Student: The target is an anticodon-binding domain-containing protein from Candidatus Uhrbacteria: MGVLIEHYAGAFPFWLAPAQVRIATVSEAFIPFATTILDQLTDAGIRAELDDSNEKVGKKIRDAATMKVPWTIVIGQKEVDGGDFKVNVFGQTEDVMIAASELVAKAVEASKFPIV

The starting nanobody, numbered sequentially along its chain, is: QVQLVESGGGLVQAGGSLRLSCAASESILNIRFMGWFRQAPGPEREFVATIPLKNDDEYYRNSVKGRFTISRDNAKNTVYLQMNNMKPEDTAVYYCAAIRRDEDDPFMYETYWGQGTQVTVSS

Here is the predicted structure of the unmutated complex.
Amino acid sequence: MGVLIEHYAGAFPFWLAPAQVRIATVSEAFIPFATTILDQLTDAGIRAELDDSNEKVGKKIRDAATMKVPWTIVIGQKEVDGGDFKVNVFGQTEDVMIAASELVAKAVEASKFPIV
Amino acid sequence: QVQLVESGGGLVQAGGSLRLSCAASESILNIRFMGWFRQAPGPEREFVATIPLKNDDEYYRNSVKGRFTISRDNAKNTVYLQMNNMKPEDTAVYYCAAIRRDEDDPFMYETYWGQGTQVTVSS
Repeated sequence: MGVLIEHYAGAFPFWLAPAQVRIATVSEAFIPFATTILDQLTDAGIRAELDDSNEKVGKKIRDAATMKVPWTIVIGQKEVDGGDFKVNVFGQTEDVMIAASELVAKAVEASKFPIV
Repeated sequence: QVQLVESGGGLVQAGGSLRLSCAASESILNIRFMGWFRQAPGPEREFVATIPLKNDDEYYRNSVKGRFTISRDNAKNTVYLQMNNMKPEDTAVYYCAAIRRDEDDPFMYETYWGQGTQVTVSS
């Protein structure tokens, strides 16, 4: 535990993180859709959480970064309409775009224990 | 025991209308949202429309805005989906969903699904 934390600058790698994915909604209107994404992730064994607070999305992203959650996904109109998910990856300045059909598979791949 | 009952599906010509209904069992307490999802051939259910049960802030996927209207009757724990100007791409199994917050985990919701009702739009 301690060695892994130092290696990842005080953050867990995806496969070890207590919360692996945090979903943030732009508004309450997106909670029903976000819940289906949460269910898909948790059904696949991914430790996921939903931030459905009435805060601005920027604050939700900062909160996830403070918690050092590996992936933060924002759910708004574009995602409801079938657009790619914009994934904020902790420690990276650029978001990663993941197709809706690939999200769960990529999360499962990230959760695998690496062979050293 | 059946938790959600959908009805109103069927065959309709392009440009036509259908009205779906979904009654939630009274045993599902503290429903926060009810709504409709649909699944064409393929693995994923896509969002169609939702309405929260405490206010009238209806929400729709863009491809159905102006054509579909969601409404509710809280006395009957029932939601309706009025589908107008239907297109072949609306063909799917339509599922009703009722969503409430999980009592044990504040980050989770419980989702109840209906059995689905087939909607087919012929050209």

All structures and outcomes here are a model's predictions, plausible but unconfirmed by measurement.

The first round changes binder phenylalanine 33 to leucine and tyrosine 59 to phenylalanine. Binder Phe33 rests on target Ile31 and Pro32, while Tyr59 touches target Ala29, Phe30 and Gln77, hydrogen-bonding to the last. What happens?

Tutor: The modelled interaction gets much weaker, with no reliable pose. Losing the ring or the hydroxyl could be responsible.

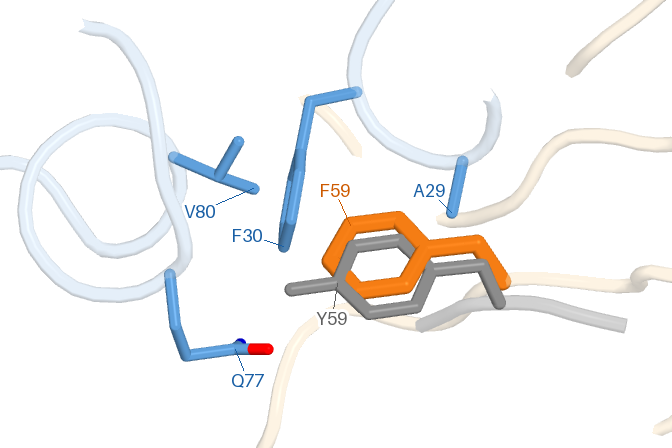
Tyrosine 59 to phenylalanine, with the old side chain gray, the new one orange, and target Ala29, Phe30, Gln77 and Val80 blue. Only one of the repeated predictions is pictured each time, with dashes for its possible hydrogen bonds; the discussion ignores those that don't recur across predictions.

Student: What about isoleucine 99 to lysine with tyrosine 109 to leucine? In the binder's CDR3, Ile99 touches target Pro32. Tyr109 lies against target Ile31, Thr35, Leu50 and Asp52, hydrogen-bonding to that aspartate.

Tutor: The calculation disfavors the pair and leaves its placement uncertain. A charge beside proline may be costly, and leucine cannot supply the hydrogen bond.

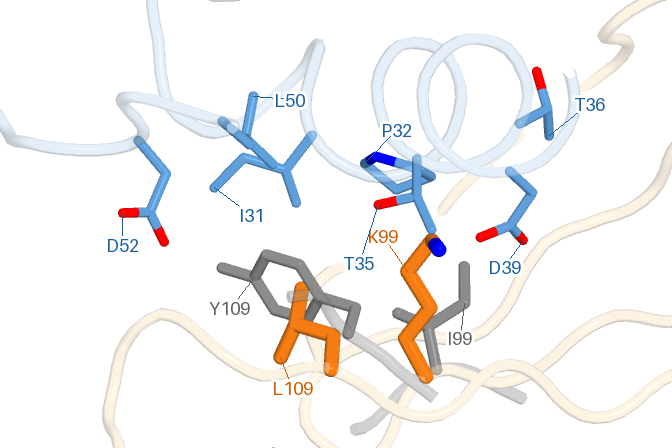
Isoleucine 99 to lysine and tyrosine 109 to leucine, overlaid on the baseline pose near target Pro32 and Asp52.

Student: And proline 52 to valine? This binder CDR2 proline has no steady target contact.

Tutor: The modelled interaction gets stronger, making this the baseline, the design that further substitutions build on. Val52 meets target Glu28, and the backbone of binder Tyr60 hydrogen-bonds to target Gln77 as Tyr59 lets go of it. Removing proline's constraint may let the loop settle.

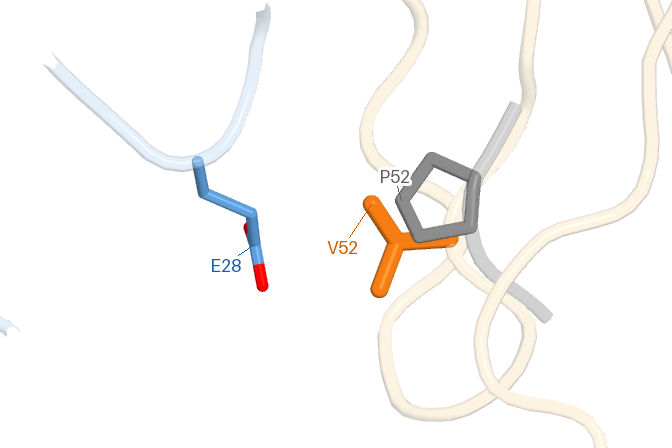
Proline 52 to valine beside target Glu28.

Student: Next come tyrosine 59 to arginine and arginine 101 to glycine. Binder Tyr59 now touches target Ala29 and hydrogen-bonds to Glu28; binder Arg101 forms a salt bridge with target Asp52.

Tutor: This is strongly disfavored by the calculation, and no dependable pose emerges. Glycine cannot make that bridge and may loosen CDR3, though the new arginine could also contribute.

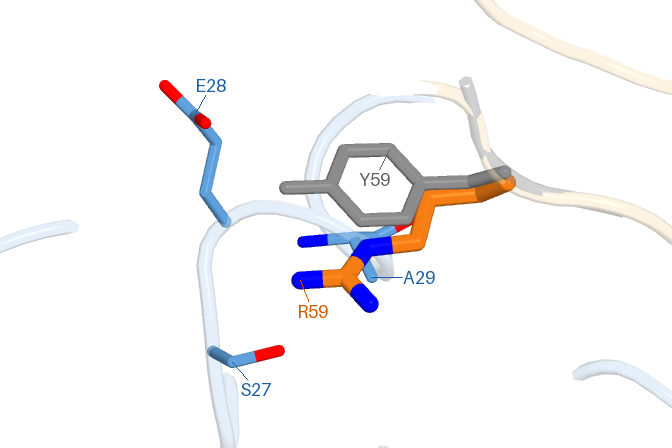
Tyrosine 59 to arginine, overlaid on the baseline pose near target Glu28 and Ala29.

Student: How does tyrosine 109 to tryptophan fare, given that tyrosine's contacts with target Ile31, Thr35, Leu50 and Asp52?

Tutor: The modelled interaction becomes far weaker, without a trustworthy placement. Tryptophan is probably too bulky, and it lacks the hydroxyl suited to target Asp52.

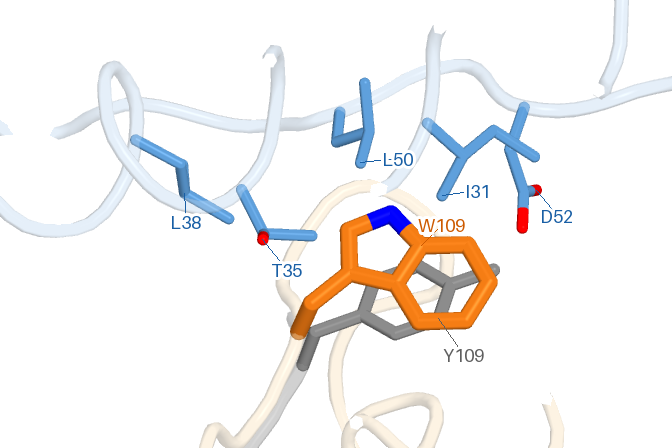
Tyrosine 109 to tryptophan, overlaid on the baseline pose among target Ile31, Thr35, Leu50 and Asp52.

Student: What of threonine 50 to tryptophan with tyrosine 59 to methionine? The threonine touches target Pro32, and the tyrosine target Glu28 and Ala29.

Tutor: The calculation heavily disfavors them. Trp50 still meets target Pro32 and Met59 reaches target Ala29 and Phe30, but binder Arg32 loses its bridge to target Asp52. The large ring may shift the interface.

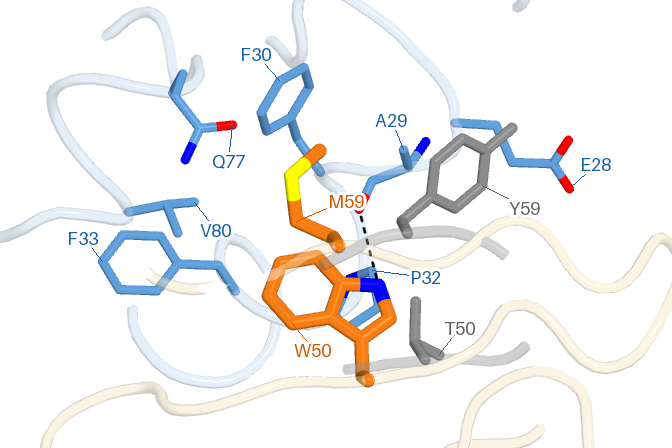
Threonine 50 to tryptophan and tyrosine 59 to methionine, with target Ala29, Phe30 and Pro32.

Student: Binder Asp57 sits near target Glu28, another negative charge. What does aspartate 57 to asparagine do?

Tutor: It weakens the modelled interaction. Asn57 makes no steady contact, binder Arg32 loses its bridge to target Glu28, and binder Phe47 leaves target Phe33. Those losses may outweigh any relief of repulsion.

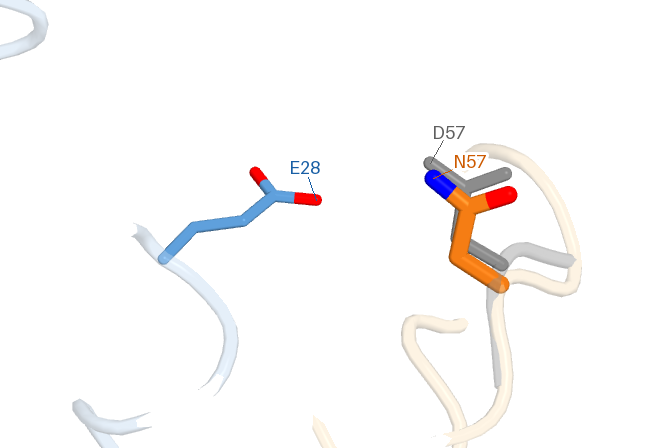
Aspartate 57 to asparagine beside target Glu28.

Student: Consider phenylalanine 107 to histidine with threonine 111 to glutamine. Binder Phe107 touches target Glu49 and shares a backbone hydrogen bond with target Leu50; Thr111 only grazes target Thr35 and Asp39.

Tutor: Together they are disfavored by the calculation. Gln111 hydrogen-bonds to target Thr35 and Asp39, but His107 has no lasting contact, which perhaps cancels the gain and more.

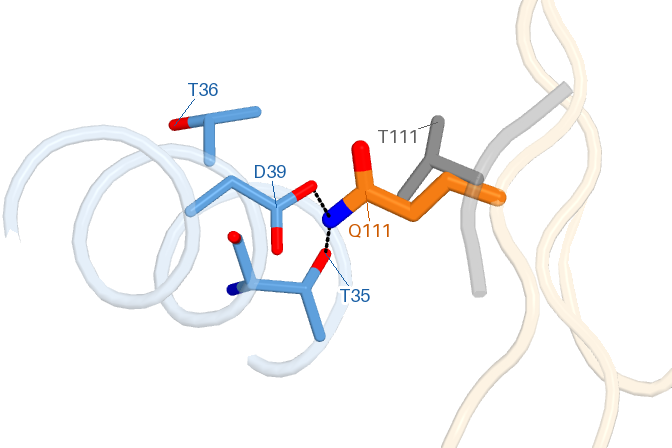
Threonine 111 to glutamine, with target Thr35, Thr36 and Asp39.

Student: And glutamate 110 to aspartate with threonine 111 to isoleucine? Binder Glu110 has no steady contact, and Thr111 has just those glancing ones.

Tutor: The calculation favors this pair, and both join the baseline. Asp110 remains unengaged, while Ile111 nestles against target Thr35, Thr36 and Asp39. Fuller packing on that helix is the likely reason, although neither substitution is tested alone.

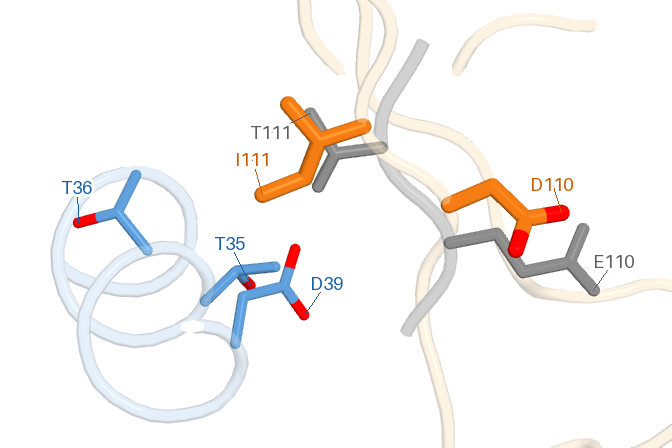
Glutamate 110 to aspartate and threonine 111 to isoleucine, with target Thr35, Thr36 and Asp39.

Student: This round changes threonine 50 to serine and tyrosine 59 to asparagine. The old residues touch target Pro32 and Ala29, respectively.

Tutor: A much weaker modelled interaction results, with the pose uncertain. Both side chains shrink, possibly giving up useful nonpolar surface.

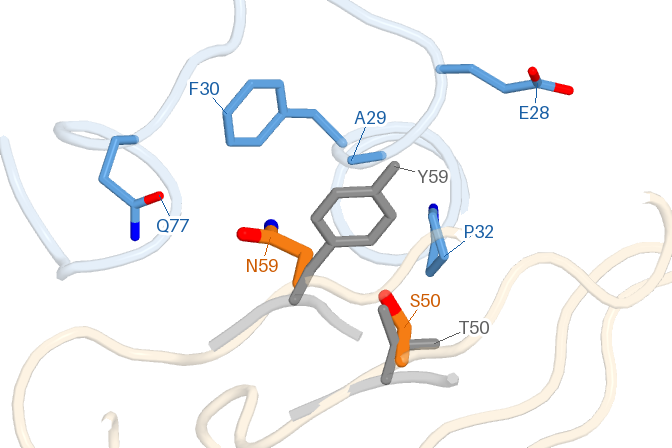
Threonine 50 to serine and tyrosine 59 to asparagine, with target Ala29, Phe30 and Pro32.

Student: What about arginine 32 to valine with isoleucine 99 to tyrosine? Binder Arg32 bridges to target Glu28 and Asp52, and Ile99 touches target Pro32.

Tutor: They are sharply disfavored by the calculation, which finds no reliable arrangement. Valine cannot pair with either acid, a plausible cost.

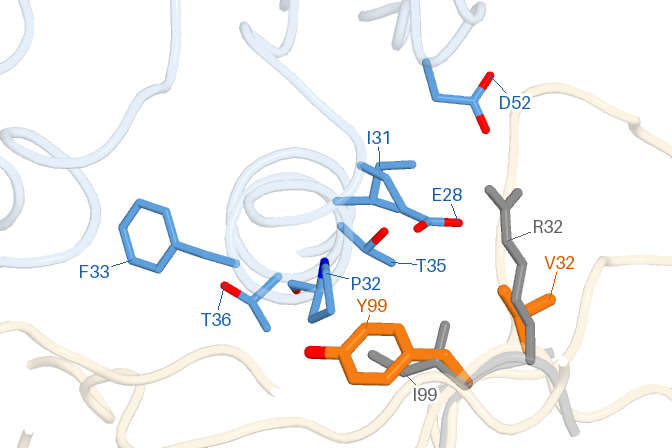
Arginine 32 to valine and isoleucine 99 to tyrosine, overlaid on the baseline pose near target Glu28, Pro32 and Asp52.

Student: And isoleucine 99 to tyrosine alone, at that same contact with target Pro32?

Tutor: The modelled interaction gets weaker. Tyr99 touches target Pro32 and Thr35 and hydrogen-bonds to the proline's backbone, but binder Arg32, Phe33 and Phe47 lose contacts, perhaps through crowding. The previous round's larger drop suggests that binder Arg32 matters.

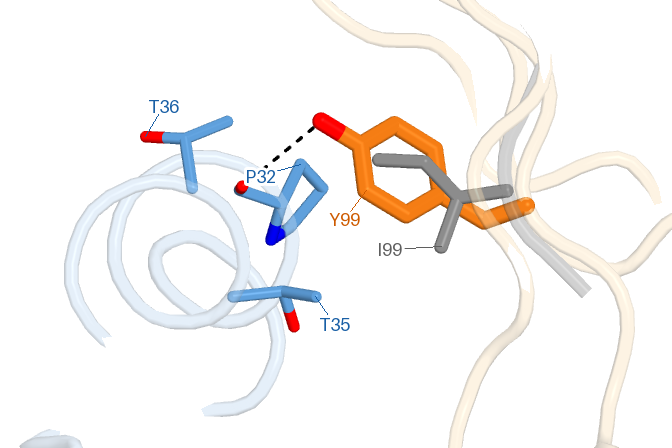
Isoleucine 99 to tyrosine, with target Pro32, Thr35 and Thr36.

Student: Next are phenylalanine 33 to leucine and isoleucine 99 to leucine. Both old residues touch target Pro32, and the ring also meets target Glu28 and Ile31.

Tutor: The calculation strongly disfavors this and cannot place it confidently. Both variants with binder Leu33 fare badly, hinting that the flat ring matters, though neither isolates it.

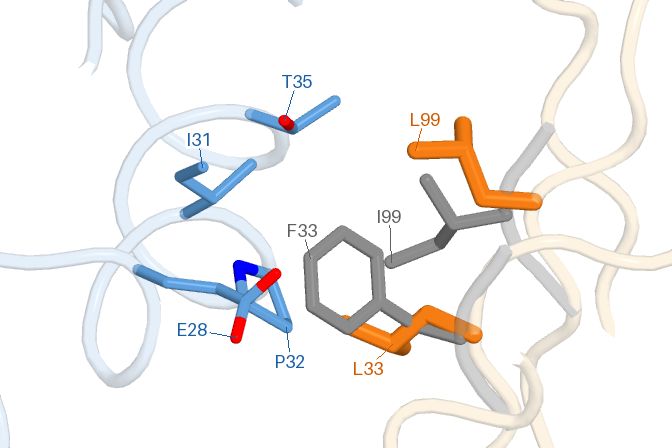
Phenylalanine 33 to leucine and isoleucine 99 to leucine, overlaid on the baseline pose near target Ile31 and Pro32.

Student: How about tyrosine 59 to phenylalanine with isoleucine 99 to valine? The old residues contact target Ala29 and Pro32, respectively.

Tutor: The modelled interaction is essentially unchanged, so the baseline stays. Phe59 touches target Ala29 and Phe30, and Val99 keeps target Pro32. The hydroxyl seems dispensable in this design.

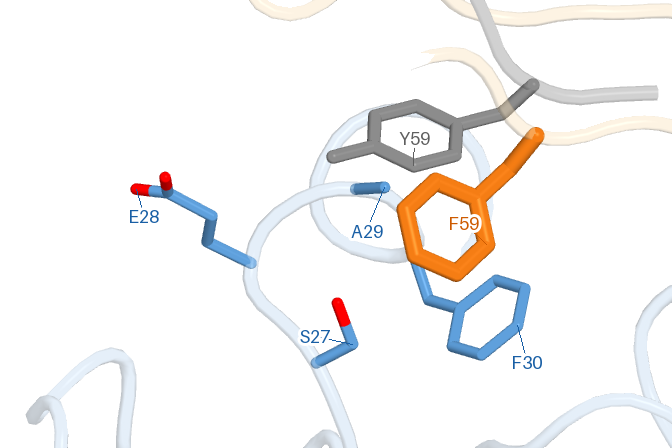
Tyrosine 59 to phenylalanine, with target Glu28, Ala29 and Phe30.

Student: Tyrosine 109 to tryptophan comes up on this baseline too, where the tyrosine still meets target Ile31, Thr35, Leu50 and Asp52. What happens?

Tutor: Again the modelled interaction is far weaker, with no dependable pose. The substitutions at binder positions 110 and 111 apparently do nothing to accommodate the larger ring.

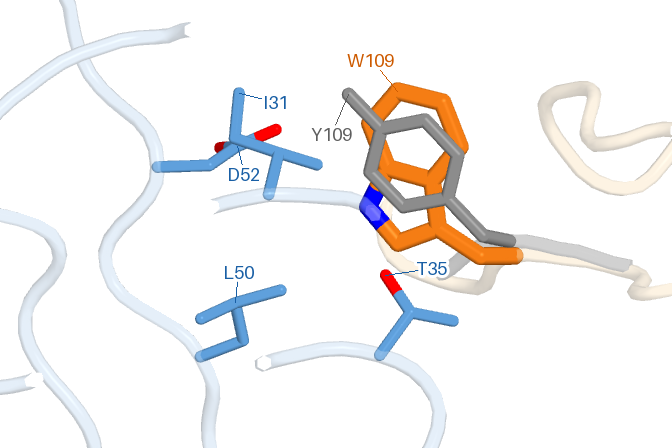
Tyrosine 109 to tryptophan, overlaid on the baseline pose near target Ile31, Leu50 and Asp52.

Student: What of tyrosine 59 to glutamine with methionine 108 to arginine? The tyrosine touches target Ala29, and the methionine target Leu38.

Tutor: The modelled interaction strengthens, and both enter the baseline. Arg108 forms a salt bridge with target Asp39, Gln59 lies against target Ala29 and Phe30, and binder Lys65 gains a hydrogen bond to target Gln77. The new charge pair may help offset binder Arg32's lost bridge to target Asp52, but the substitutions' effects cannot be separated.

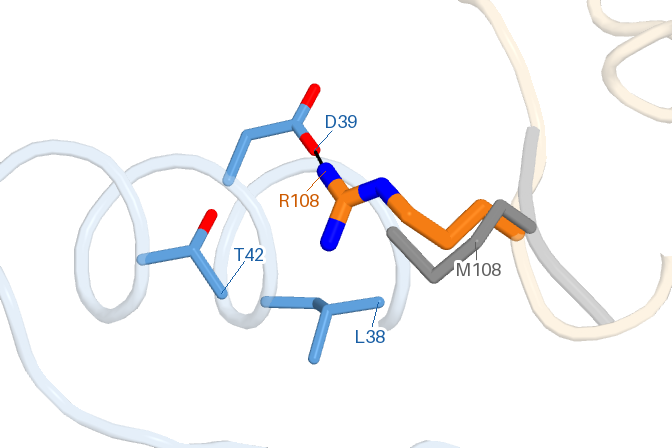
Methionine 108 to arginine, with target Leu38, Asp39 and Thr42.

Student: And threonine 50 to valine with tyrosine 109 to glutamate? Binder Thr50 touches target Ala29 and Pro32; Tyr109 touches target Ile31 and Leu50 and hydrogen-bonds to target Asp52.

Tutor: The calculation disfavors them heavily, leaving no credible pose. Glutamate removes the ring and probably repels target Asp52; valine's share is unknown.

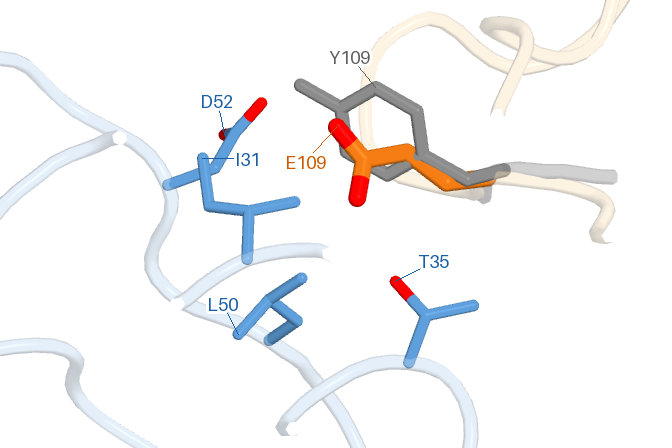
Tyrosine 109 to glutamate, overlaid on the baseline pose near target Ile31, Leu50 and Asp52.

Student: Which design comes out best?

Tutor: The one carrying Val52, Gln59, Arg108, Asp110 and Ile111, whose modelled interaction is much stronger than the start's: QVQLVESGGGLVQAGGSLRLSCAASESILNIRFMGWFRQAPGPEREFVATIVLKNDDEQYRNSVKGRFTISRDNAKNTVYLQMNNMKPEDTAVYYCAAIRRDEDDPFRYDIYWGQGTQVTVSS

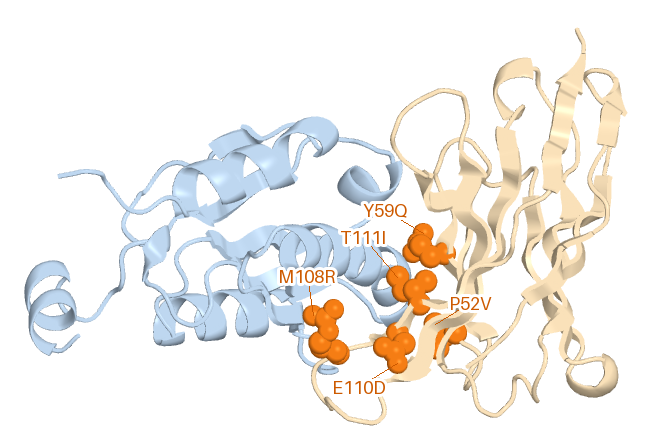
The final complex, with the target pale blue, the binder pale orange and the substituted side chains as orange spheres.

Student: So what does this target want from a binder?

Tutor: The predictions favor snug packing along the target's helical stretch from Glu28 to Asp39, with positive charges facing its acids. Binder Phe33, Thr50 and Ile99 surround target Pro32, with valine apparently tolerated at 99. Binder Val52 and Ile111 extend the packing toward either end, and Tyr109 offers a ring to target Ile31 and Leu50 and a hydrogen bond to target Asp52.

Binder Arg32 and Lys54 pair with target Glu28, Arg101 with target Asp52, and Arg108 with target Asp39. The binder's framework, never varied here, adds aromatic packing through Phe37, Phe47 and Trp113, and hydrogen bonds to target Gln77, Val80 and Asp81.

The predictions argue against replacing binder Tyr109, neutralizing Asp57 or putting tyrosine at 99. Less certainly, since the substitutions come paired, they discourage replacing binder Arg32, Phe33, Thr50, Arg101 or Phe107.